The target is a 4'-phosphopantetheinyl transferase superfamily protein from Mucilaginibacter.

Target sequence: MISTGNDVVSLSAIDITRTKLPNFYSKILSTPESVLYNEAVAATLPFENFVWLLWSIKESAYKYLQRINPELIFTPVMVVGDQLQVPYDYKPTAFGKNELSGAGFKDQLTFDTTVTFGQNTIYSKSLVYTDAIVTVVHSSKNFEDTFWGIKWIDNTDNENQSAVVREFLLDNLHKLCGLDNITISKNRNAIPVLLKGSEETDIPISLSHHGHFVAYSFQHF

Starting minibinder sequence: MIDLTGLSPREQYARALKEMQDAGFSSYFNGFAKRFARKRGVEMSDDAAAKKFVDEFVKHFYLR

All structures and binding changes here are computed predictions, not laboratory measurements.

Q: Y28, in the binder's second helix, rests against the target's W55 and P76. Is the Y28M variant predicted to weaken or strengthen the association?

A: Weaken it. The variant cannot be placed reliably on the target, which suggests that flexible methionine is a poor substitute for the flat ring. The parent sequence, meaning the best design so far, is still the starting one.

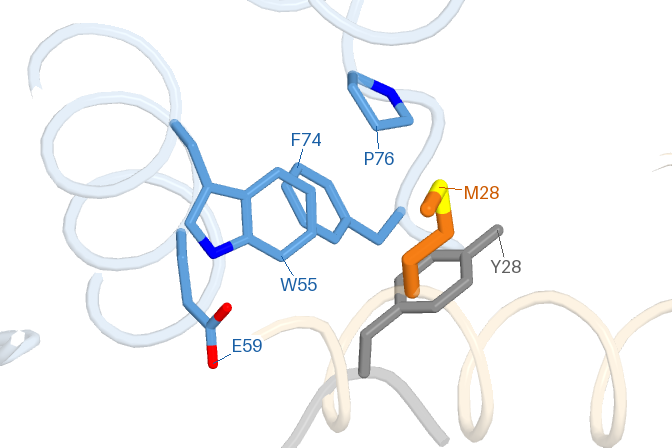
Y28M with the old side chain in gray, the new one in orange, and target W55, E59, F74 and P76 in blue. Each close-up shows one of several predicted models, with close polar atoms joined by dashes; the text counts only contacts that most of the models share.

Q: The backbone of binder loop residue G24 hydrogen-bonds to target W55. With G24L, is binding tightened or loosened?

A: Loosened, by the look of the prediction, and no clear binding position emerges. The loop may need glycine's flexibility or small size, so G24 stays.

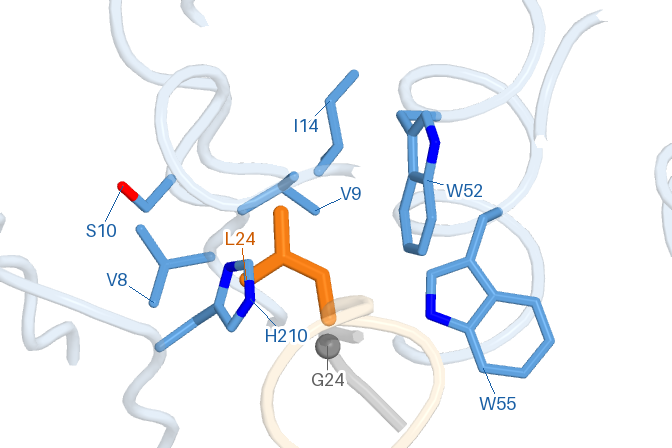
G24L laid onto the parent's pose, near target residues including W52, W55 and H210.

Q: Binder S27, in helix 2, hydrogen-bonds to target E59, and the backbone of the binder's terminal R64 bonds to target K27. What would you expect S27D with R64T to do to binding, if anything?

A: Weaken it, according to the prediction, which leaves the complex uncertain. Aspartate could repel the acidic E59, but the two mutations are not tested apart. Neither is kept.

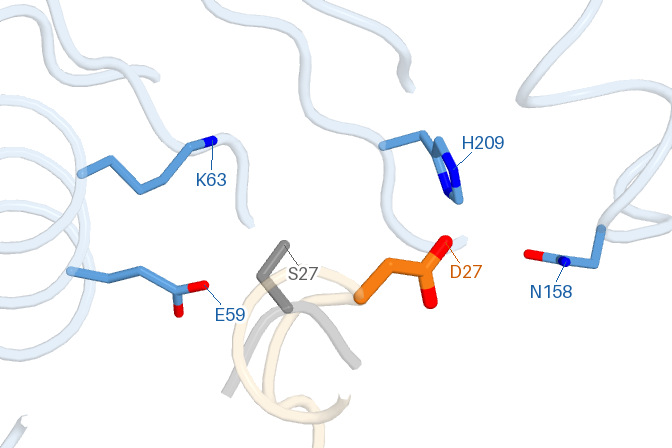
S27D with target E59, K63, N158 and H209.

Q: Binder R35, further along helix 2, lies against target I73. Would R35L strengthen the binder's grip?

A: No, predicted binding stays roughly where it was. Leucine also meets I73, so a nonpolar surface seems sufficient for that contact. The parent sequence keeps R35.

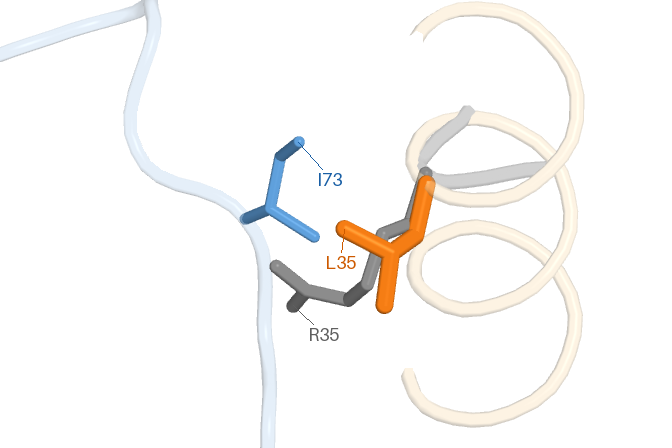
R35L beside target I73, with the old binder laid onto the new pose.

Q: Binder Y28 contacts target W55 and P76, while L63, in binder helix 3, has no consistent partner. Is predicted binding lower or higher after Y28I and L63F?

A: Lower, with no dependable pose, and both are dropped. Branched isoleucine may fit poorly where the ring lay, though L63F could also contribute.

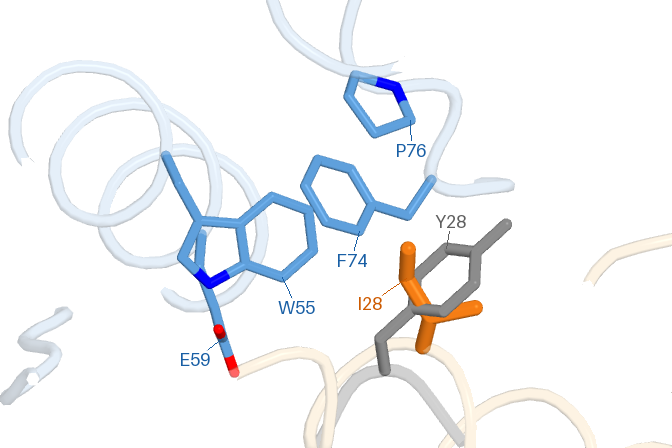
Y28I with target W55, E59, F74 and P76.

Q: True or false: Y28D, which replaces the binder's ring against target W55 and P76 with a short acid, makes a weaker binder.

A: True, it is predicted to be weaker, and its position is unresolved. The likely costs are lost packing and a charge beside nonpolar groups. Tyrosine remains.

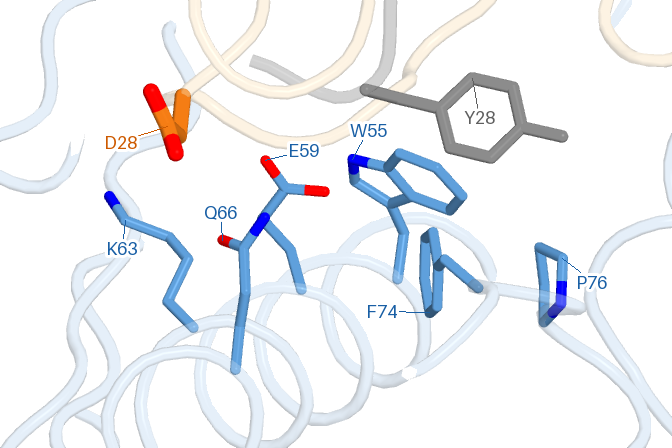
Y28D laid onto the parent's pose, near target residues including W55, E59 and P76.

Q: D22, in binder helix 1, hydrogen-bonds through its backbone to target H210. Does the D22R variant weaken or strengthen the association?

A: It greatly strengthens the predicted association, and D22R enters the parent sequence. R22 only grazes H210, whose hydrogen bond now comes from the backbone of binder A23. Target K27 gains packing from binder Y28 and a bond from the backbone of binder H60. The bond from binder G24 to target W55 disappears, as does the salt bridge from binder R38 to target E71. Since arginine itself touches so little, the charge reversal may act indirectly, by changing how the binder sits.

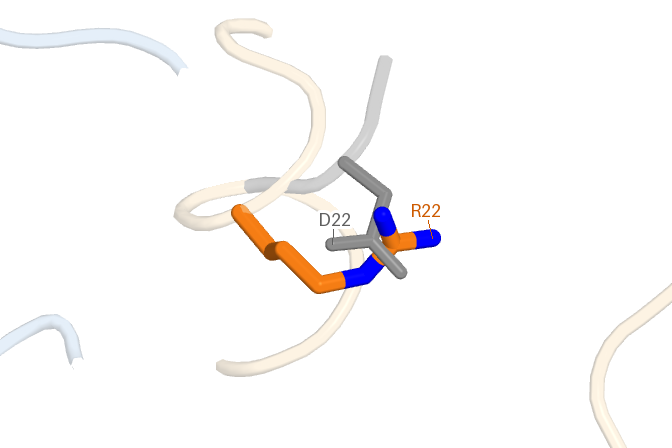
D22R, with no target residue close enough to be drawn.

Q: Binder Y28 now lies against target K27, W55 and P76, and binder R64 brushes target N23 and K27. With Y28L and R64S, is binding tightened or loosened?

A: Much loosened in the prediction, with no trustworthy placement. Losing the ring is a plausible cause, although R64S cannot be cleared. Neither carries forward.

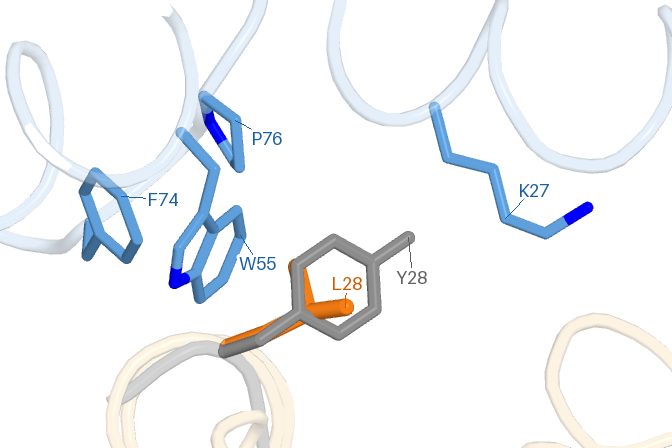
Y28L laid onto the parent's pose, with target K27, W55, F74 and P76.

Q: K34, in binder helix 2, leans on target I73. What would you expect K34S to do to binding strength?

A: The computed result is a large weakening, so lysine stays. Serine still touches I73, and the contacts do not explain the drop.

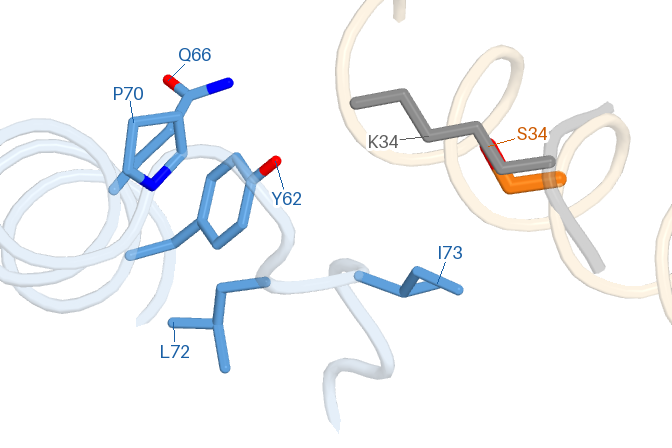
K34S with target Y62, Q66, P70, L72 and I73.

Q: The backbone of A23, in binder helix 1, bonds to target H210. Binder R35 now hydrogen-bonds to target T75 and the backbone of target F74. Would A23L with R35I strengthen the grip?

A: No, the modelled grip weakens, and both are set aside. L23 only skims target W52 and H210, I35 meets target I73 without arginine's hydrogen bonds, and binder Y28 loses target K27. The earlier, neutral R35L had no such bonds to lose, which may explain the difference, but A23L could equally be responsible.

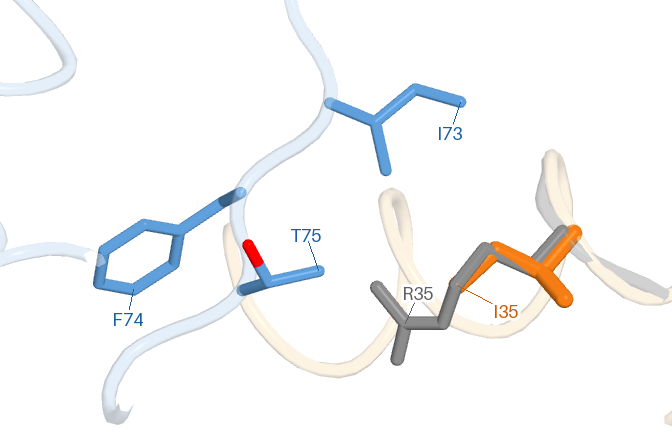
R35I with target I73, F74 and T75.

Q: Binder R22 lightly touches target H210, and R38, in binder helix 2, just reaches target I73. Is predicted binding lower or higher after R22H and R38Y?

A: Far lower, with no well-defined complex. Removing two positive charges may matter, but such faint contacts explain little. Both arginines remain.

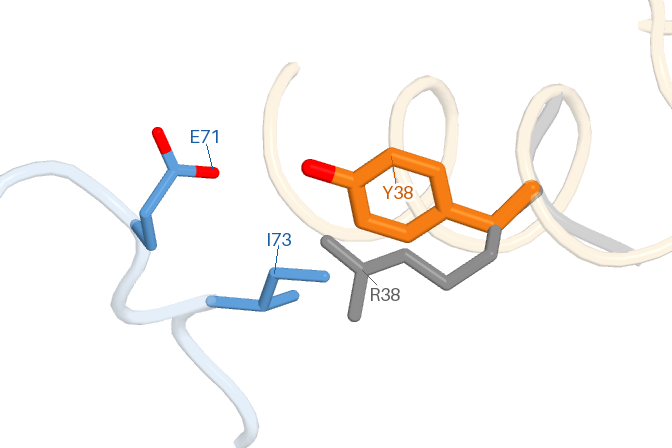
R38Y laid onto the parent's pose, with target E71 and I73.

Q: Binder S27 hydrogen-bonds to target E59 and now nestles against target Y62 and F74. True or false: S27G makes a weaker binder.

A: True, it is predicted to be much weaker, and serine is retained. The variant's pose is uncertain. Glycine has no hydroxyl to offer E59 and may also destabilize the helix.

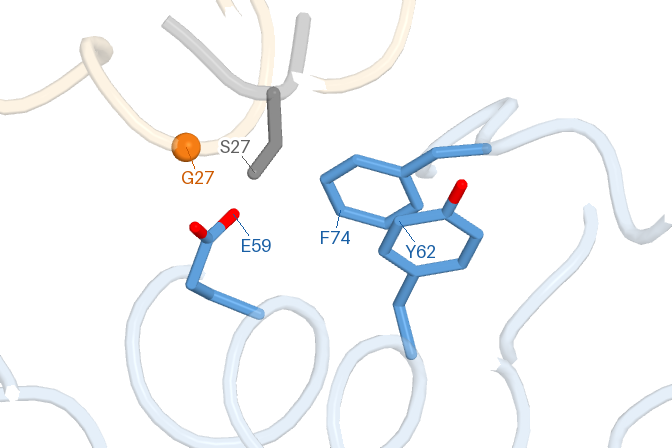
S27G with target E59, Y62 and F74.

Q: Binder R35 bonds to target F74 and T75. H60, in binder helix 3, rests on target K27 and bonds to it through its own backbone. Does the variant with R35K and H60K weaken or strengthen the association?

A: It sharply weakens the computed association, leaving no reliable pose, and is discarded. Lysine may not reproduce arginine's forked hydrogen bonding, and K60 could repel target K27. Their shares cannot be separated.

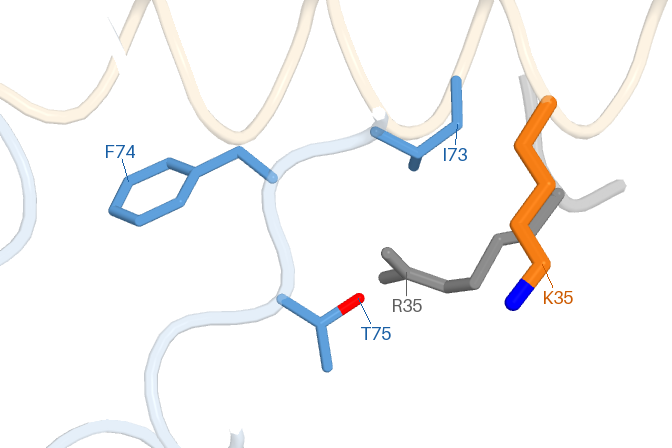
R35K with target I73, F74 and T75.

Q: F25, in binder helix 2, sits among target F24, W52 and W55, while binder H60 contacts target K27. With F25K and H60E, is binding tightened or loosened?

A: Greatly loosened, going by the prediction, and the binder finds no convincing position. Burying a charge among aromatic rings is probably costly, though H60E may add to the loss. The parent sequence stands.

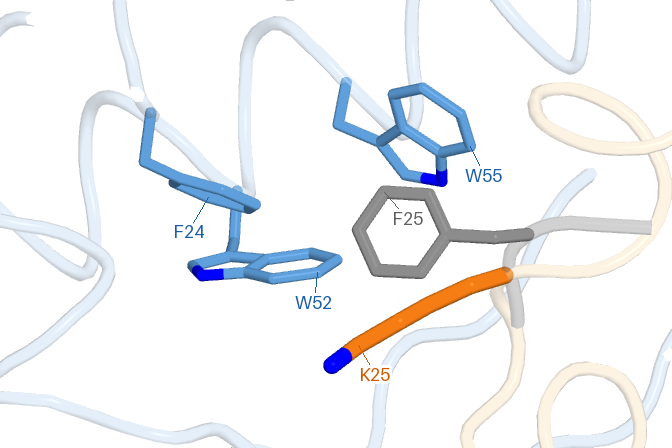
F25K laid onto the parent's pose, with target F24, W52 and W55.

Q: With D22R in place, binder Y28 touches target K27 as well as W55 and P76. What would you expect Y28M to do in this setting?

A: It is predicted to weaken binding severely, again without a settled pose. The ring appears to matter in this parent sequence too, and it stays.

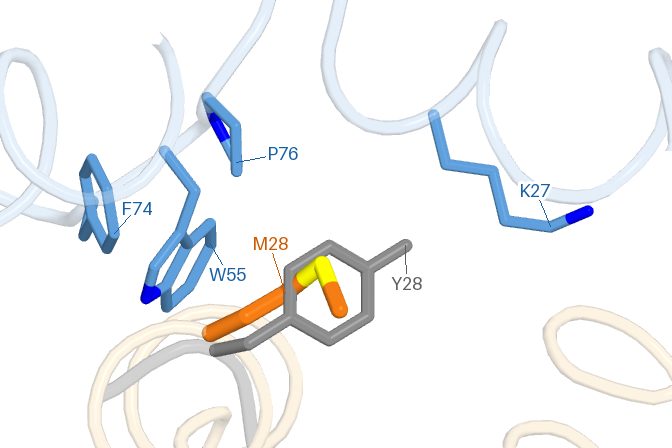
Y28M with target K27, W55, F74 and P76.

Q: S26, in binder helix 2, has no lasting contact with the target, and binder R64 only brushes target N23 and K27. Would S26A with R64N strengthen the grip?

A: Yes, predicted binding strengthens, and both join the parent sequence. A26 still has no regular partner, while the backbone of N64 hydrogen-bonds to K27. Alanine may steady the helix and asparagine may seat the tail better, but neither can be credited alone.

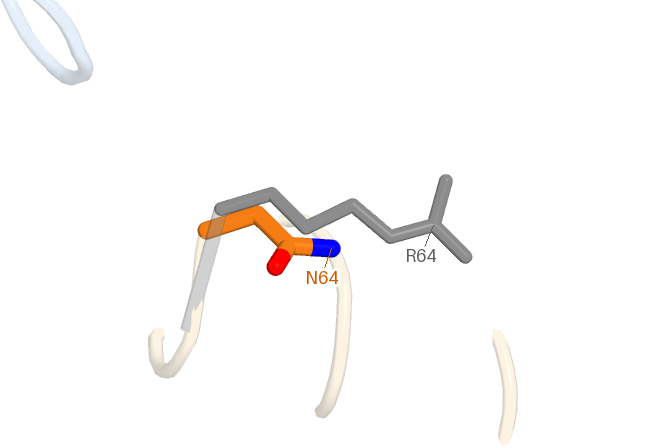
R64N, with no target residue near enough to be drawn.

Q: Binder F25 presses against target F24, W52 and W55. Is predicted binding lower or higher after F25M?

A: Higher, and the mutation is kept. M25 retains those partners and also reaches target I28. The backbones of binder R22 and G24 bond to target H210 and W55, respectively. Binder F61 gains contact with target K27, while binder S27 loses target Y62. A flexible nonpolar chain probably fits this pocket better than a rigid ring.

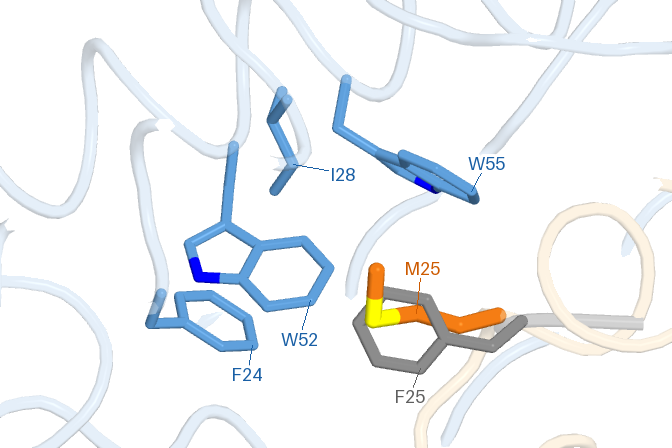
F25M with target F24, I28, W52 and W55.

Q: True or false: Y28W, which enlarges the binder's ring against target K27, W55 and P76, makes a weaker binder.

A: True, modelled binding is weaker, so tyrosine stays. Tryptophan keeps the same partners, and the contacts alone give no reason. Its greater bulk may simply fit less well.

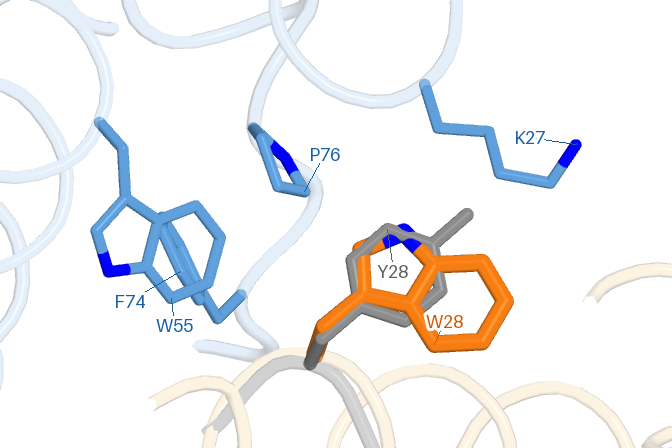
Y28W with target K27, W55, F74 and P76.

The best design overall carries D22R, F25M, S26A and R64N, and is predicted to bind far better than the start.

Final sequence: MIDLTGLSPREQYARALKEMQRAGMASYFNGFAKRFARKRGVEMSDDAAAKKFVDEFVKHFYLN

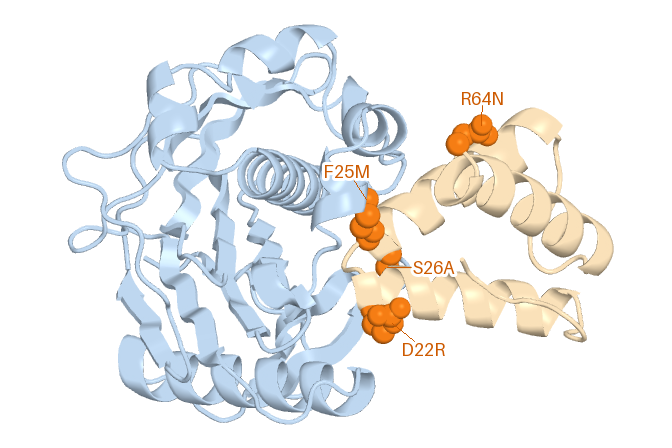
The final complex, with the target pale blue, the binder pale orange, and side chains that differ from the start as orange spheres.

The predictions favor an interface built around binder helix 2. Position 25 suits a nonpolar side chain, methionine over phenylalanine, against target F24, I28, W52 and W55. Position 27 suits serine, bonding to target E59. At position 28, against target K27, W55 and P76, tyrosine outperforms every replacement tried. Binder K34, R35 and R38 lay long basic side chains over target I73, with R35 also bonding to target F74 and T75.

Around this core, the predictions favor arginine over aspartate at binder position 22 and glycine at 24, in a stretch whose backbone bonds to target H210 and W55. Binder H60, F61 and N64 gather around target K27, and binder A26 and N64 are supported only as a pair. The clearest things to avoid in the binder are replacing Y28, putting leucine at 24, and trimming S27 or K34. A charge at 25 or 60, an acid at 27, and loss of the arginines at 22, 35 and 38 also look unfavorable, though that evidence comes from paired mutations.